# A nanobody against ScpB: side chains at the interface

The starting design is a 123-residue nanobody that rests its CDR2 and CDR3 loops, with part of its framework, on helices and loops of the SMC-Scp complex subunit ScpB from Acidobacteriota. All structures and binding outcomes here are predicted, not measured.

Target sequence: MPDRELLAAACEAILAVAGEPVSEASLVKALGPEVTEAEVREALSLVQSRHEAATSGMRLEKVAGGYRLATKPELAEFVASFLGVRAQTRLSQAALETLAIIAYRQPVTLPEINFLRGVNSSGVVRTLLERKLIRVAGRKQVVGTPLLYRTTKEFLVLLGLHSLSELPSLEELGETEAPVGS

Starting binder: DVQLVESGGGLVQPGGSLRLSCAASGFISDIEVEGWFRQAPGKEREFIGAIFWDVGFPFYAVSEWGRFTISRDNSKNTLYLQMNSLRPEDTAVYYCAAFRGPGSFSGRNLGYWGQGTLVTVSS

Numbering runs sequentially along each chain, not by an antibody scheme. In the binder's CDR2, Phe57 lies against target Leu99, Ala100, Tyr104, Phe155 and Leu159, while binder Phe52 and Phe59 meet target Pro168. In CDR3, Phe105 touches target Pro168 and Leu173. Each candidate alters the working design, the best binder so far.

## CDR2 and the far end of CDR3

Problem: Binder Asp54 makes a backbone hydrogen bond to target Arg90, and binder Gly56 grazes target Leu96. Does D54R/G56W reduce predicted affinity?

Solution: Yes, it does, and the pair is dropped. No reliable placement emerges. Arginine may repel target Arg90, or tryptophan may crowd glycine's space; the two effects cannot be separated.

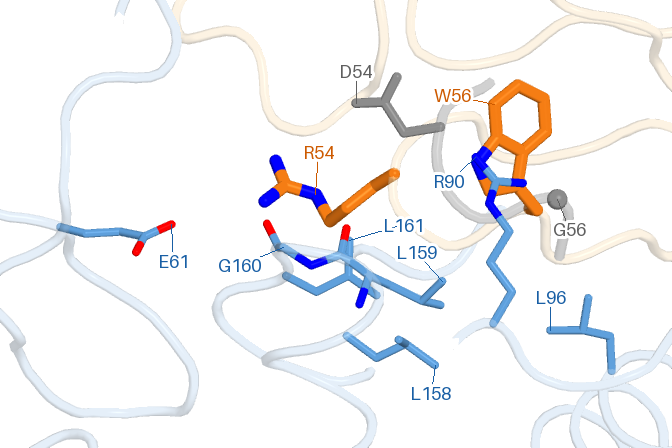
D54R/G56W overlaid on the earlier pose near target Arg90 and Leu96, with old side chains gray, new ones orange and target residues blue. Dashes in these pictures mark polar contacts in a single prediction; the text counts only contacts that most of the models share.

Problem: Binder Gly107 has no consistent contact with the target. Should G107R be avoided?

Solution: No, it boosts predicted binding and joins the working design. Arg107 finds no steady partner either, and two contacts disappear: binder Phe37 with target Thr176, and binder Trp113 with target Ala178. The contacts do not explain the gain, though replacing glycine may stiffen the loop.

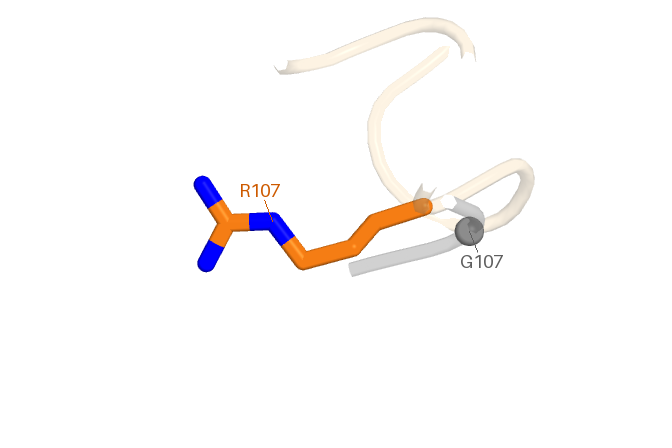
G107R, with the old binder overlaid on the new pose and no target residue near enough to draw.

Problem: Binder Val55 touches target Leu158, and binder Arg108 hydrogen-bonds to the backbone of target Leu173. After V55I/R108N, is the binder expected to attach better?

Solution: No, it is predicted to attach less well, and neither substitution stays. Ile55 reaches target Leu158 and Leu159, but Asn108 makes no lasting contact. The binder shifts, bringing its Phe37 onto target Leu173 and its Phe57 off target Tyr104. The lost hydrogen bond is a plausible cause, although isoleucine may contribute.

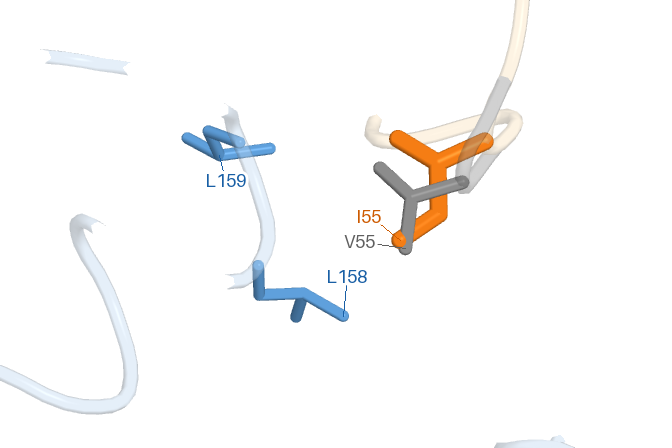
V55I beside target Leu158 and Leu159.

Problem: Binder Asn109 has no regular partner on the target. Does N109R reduce computed affinity?

Solution: No, it leaves it about as is, so the working design keeps asparagine. Arg109 also stays unengaged, suggesting that another polar side chain is tolerated here.

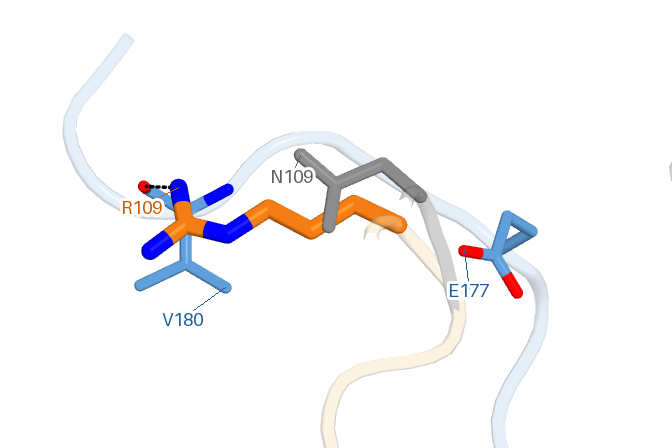
N109R near target Glu177 and Val180.

Problem: N109G removes the side chain of that same unengaged Asn109. Should it be avoided?

Solution: Yes, predicted binding drops, and asparagine stays. Gly109 only brushes target Glu177, which explains little. Glycine may leave the loop too flexible.

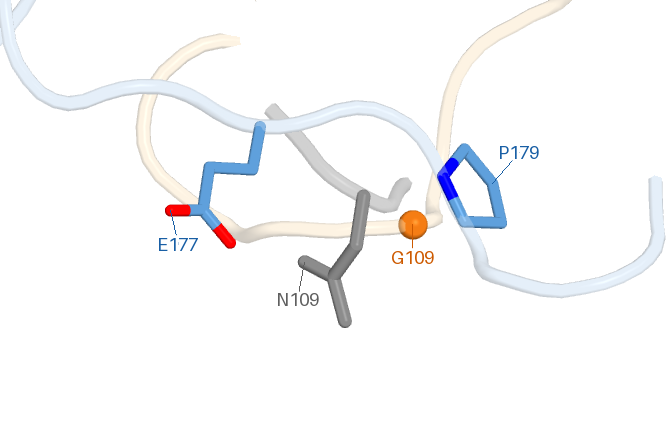
N109G near target Glu177 and Pro179.

## The helical face and the CDR3 loop

Problem: Binder Phe57 now contacts target Leu99, Ala100, Ala103, Tyr104, Phe155 and Leu159, while binder Pro102 skims target Leu161 and Glu166. Does the modelled binder attach better after F57E/P102Y?

Solution: No, it is predicted to attach far less well, and the pair is discarded. The candidate has no dependable pose. Burying a charge among nonpolar side chains is probably costly, but tyrosine's share of the loss is unknown.

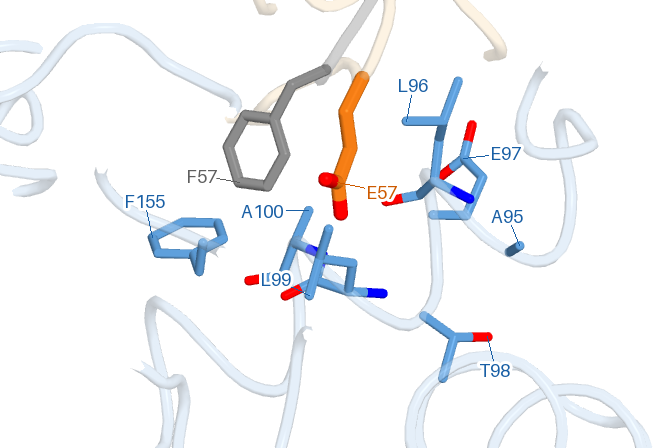
F57E overlaid on the earlier pose near target Leu96, Leu99, Ala100 and Phe155.

Problem: F57V alone replaces the ring on that same target patch with a small, branched side chain. Does it reduce predicted affinity?

Solution: Yes, sharply, so Phe57 remains. The binder cannot be placed with confidence. Being hydrophobic is apparently not enough, as valine is probably too short to span the patch.

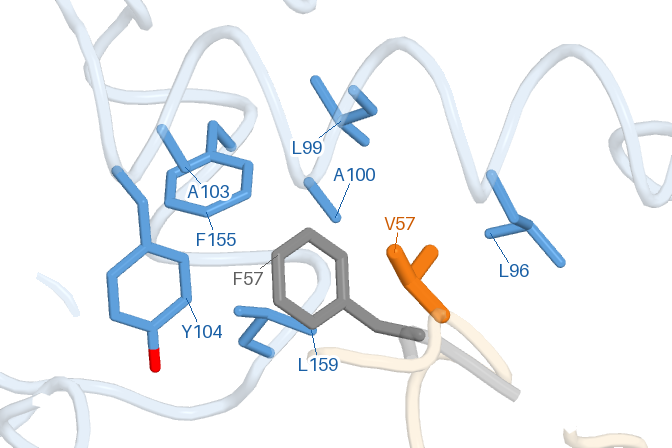
F57V overlaid on the earlier pose near target Leu99, Ala100, Tyr104 and Phe155.

Problem: Binder Phe105 rests on target Pro168 and Leu173. Should F105N be avoided?

Solution: Yes, modelled binding drops, and the working design stands. The binder takes a different pose, with Asn105 against target Leu83. A polar amide likely suits the nonpolar proline and leucine surface poorly.

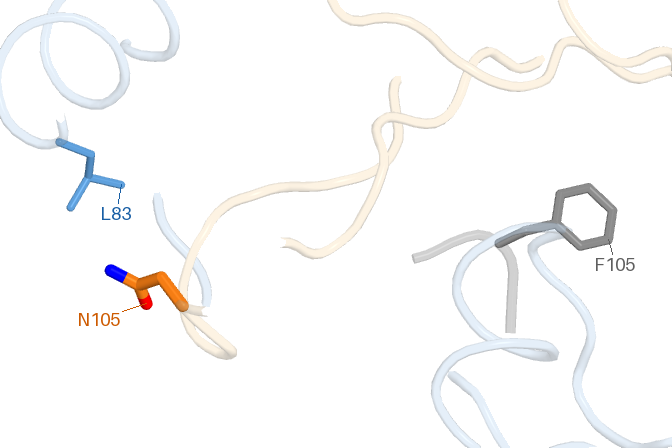
F105N near target Leu83, with the old binder overlaid on the new pose.

Problem: Binder Asn109, still without a steady target contact, becomes leucine. Is the binder predicted to attach better after N109L?

Solution: No, computed attachment is far weaker, and leucine is rejected. No trustworthy pose is available to explain why. With arginine tolerated and glycine unfavorable, this position may need a polar side chain to maintain the loop's shape.

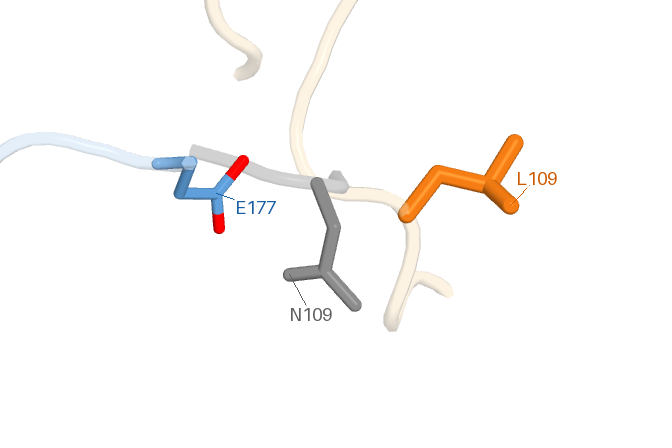
N109L overlaid on the earlier pose near target Glu177.

Problem: F105L puts leucine in place of the binder ring that meets target Pro168 and Leu173. Does it reduce predicted affinity?

Solution: No, it raises it greatly, and Leu105 enters the working design. It touches the same two target residues, so new partners do not account for the gain. Leucine stays nonpolar, unlike asparagine, and may fit this surface more snugly than a flat ring.

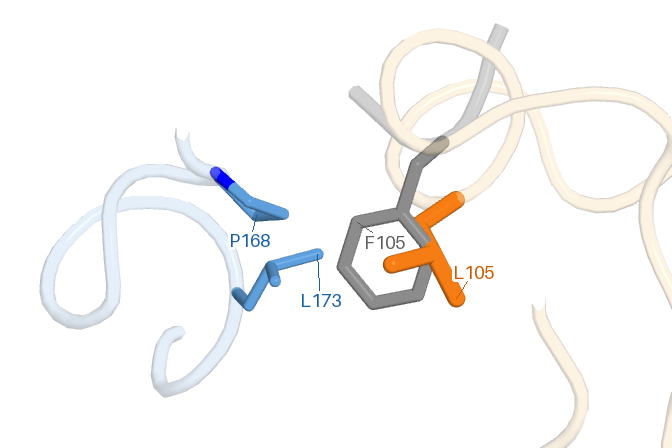
F105L beside target Pro168 and Leu173.

## Around target Tyr104 and Pro168

Problem: Binder Phe57 covers its helical patch, and binder Phe59 contacts target Tyr104, Pro168 and Leu170. Should F57V/F59Y be avoided?

Solution: Yes, predicted binding falls steeply, and both phenylalanines stay. No convincing pose is found. F57V alone was very damaging earlier and could explain this result, leaving the effect of tyrosine's hydroxyl unknown.

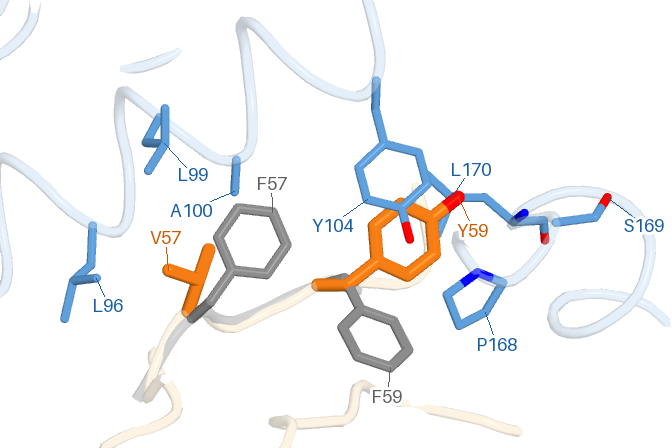
F57V/F59Y overlaid on the earlier pose near target Leu99, Tyr104, Pro168 and Leu170.

Problem: Binder Leu105 sits against target Pro168 and Leu173. After L105W, is the binder expected to attach better?

Solution: No, it attaches far less well in the prediction, so leucine is retained. Trp105 holds only target Pro168, and the pose shifts. Binder Pro102 gains target Glu166, but binder Val55 loses target Leu159, binder Phe57 loses target Ala103, and binder Tyr60 loses its hydrogen bond to target Glu97. The bulky indole probably pushes the binder out of position.

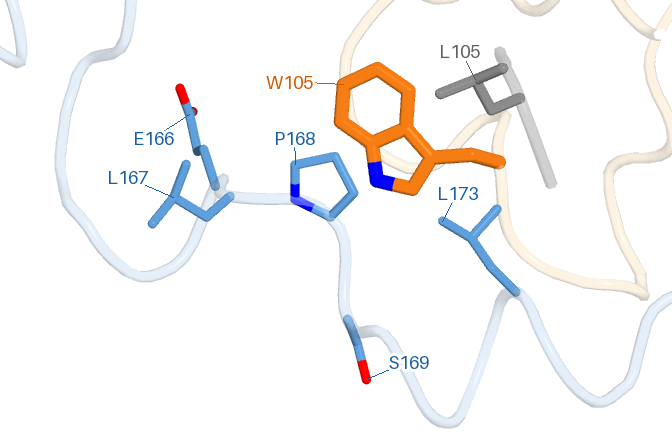
L105W near target Glu166, Pro168 and Leu173.

## Across the three CDR loops

Problem: Neither binder Glu34 in CDR1 nor binder Gly101 in CDR3 consistently touches the target. Does E34M/G101S reduce modelled affinity?

Solution: No, it raises it, and both substitutions are carried forward. Met34 and Ser101 also lack steady target contacts, so the interface offers no direct explanation. Better internal packing or a firmer loop is possible, but neither substitution can be credited alone.

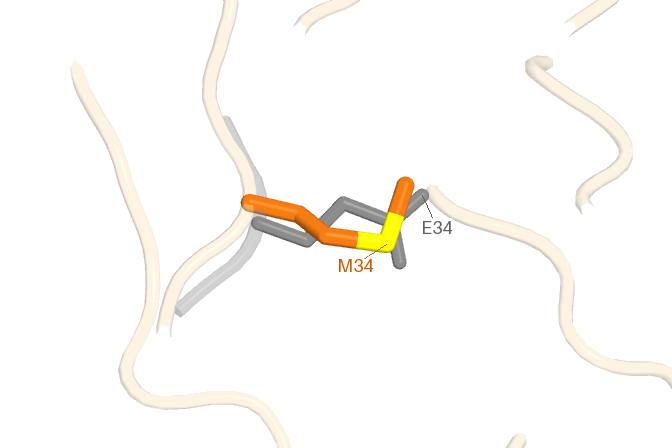
E34M, with no target residue close enough to be shown.

Problem: Binder Phe52 now lies against target Leu159, Leu161, Leu167 and Pro168. Should F52P be avoided?

Solution: Yes, computed binding drops heavily, and Phe52 is kept. The candidate has no reliable position on the target. Proline likely gives up the ring's packing against the leucines and may also distort the CDR2 backbone.

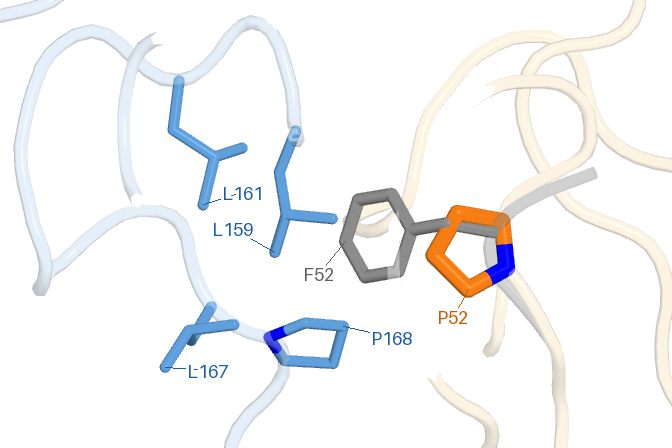
F52P overlaid on the earlier pose near target Leu159, Leu161, Leu167 and Pro168.

Problem: Binder Phe57 still spans target Leu99, Ala100, Ala103, Tyr104, Phe155 and Leu159. Is the binder predicted to attach better after F57I?

Solution: No, predicted attachment is much weaker, and the working design is unchanged. Ile57 touches target Leu96, Leu99, Ala100 and Leu159 but misses Ala103, Tyr104 and Phe155. Binder Phe52 also loses target Pro168, and binder Val55 loses target Leu159. As with valine, a branched side chain seems unable to supply the ring's reach and aromatic packing.

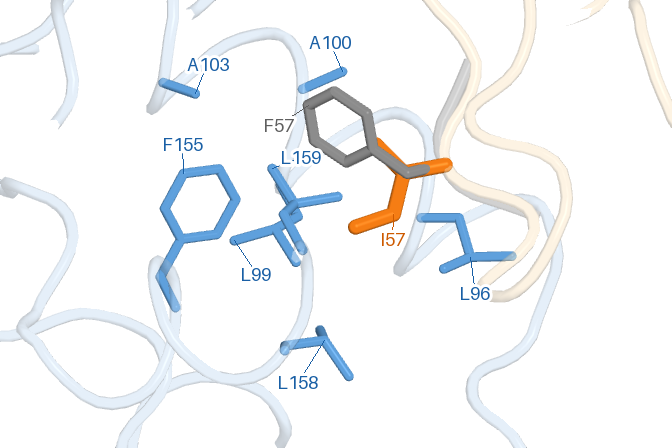
F57I among target Leu96, Leu99, Ala100, Phe155 and Leu159.

## The whole interface

The best design carries E34M/G101S/F105L/G107R. It is predicted to bind far better than the start, with a confidently modelled interface.

Final binder: DVQLVESGGGLVQPGGSLRLSCAASGFISDIEVMGWFRQAPGKEREFIGAIFWDVGFPFYAVSEWGRFTISRDNSKNTLYLQMNSLRPEDTAVYYCAAFRSPGSLSRRNLGYWGQGTLVTVSS

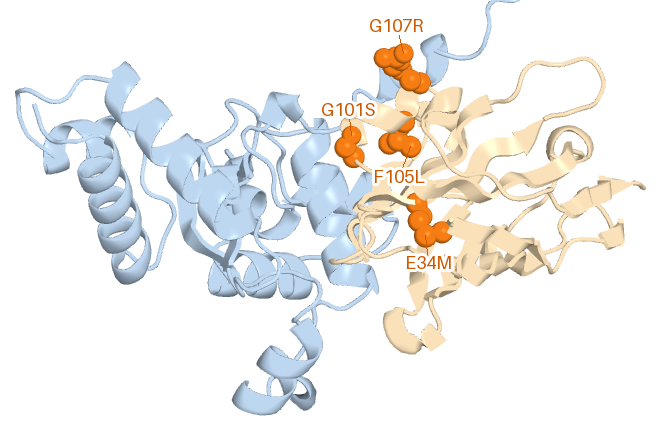
The whole final complex, with the target pale blue, the binder pale orange and side chains that differ from the start as orange spheres.

The predictions favor a hydrophobic core built on the binder's CDR2. Its Phe57 spans the target's helical patch, its Phe52 covers target Leu159, Leu161, Leu167 and Pro168, and its Phe59, never changed alone, bridges target Tyr104, Pro168 and Leu170. At binder position 105, medium-sized, nonpolar leucine suits target Pro168 and Leu173 best of the residues tried.

Around this core, binder Trp65 meets target Ala100, Ile101 and Leu170, and binder Tyr60 hydrogen-bonds to target Glu97. Binder Arg72 sits near target Arg90, a possible source of repulsion. Away from steady contact, the predictions favor binder Arg107, Met34 together with Ser101, and a polar residue at 109.

They disfavor valine or isoleucine at binder position 57, proline at 52, asparagine or tryptophan at 105, and glycine or leucine at 109. D54R/G56W, V55I/R108N and F57E/P102Y are disfavored as pairs. Against this target, the modelled advantage goes to nonpolar side chains whose size and shape match the patch they cover.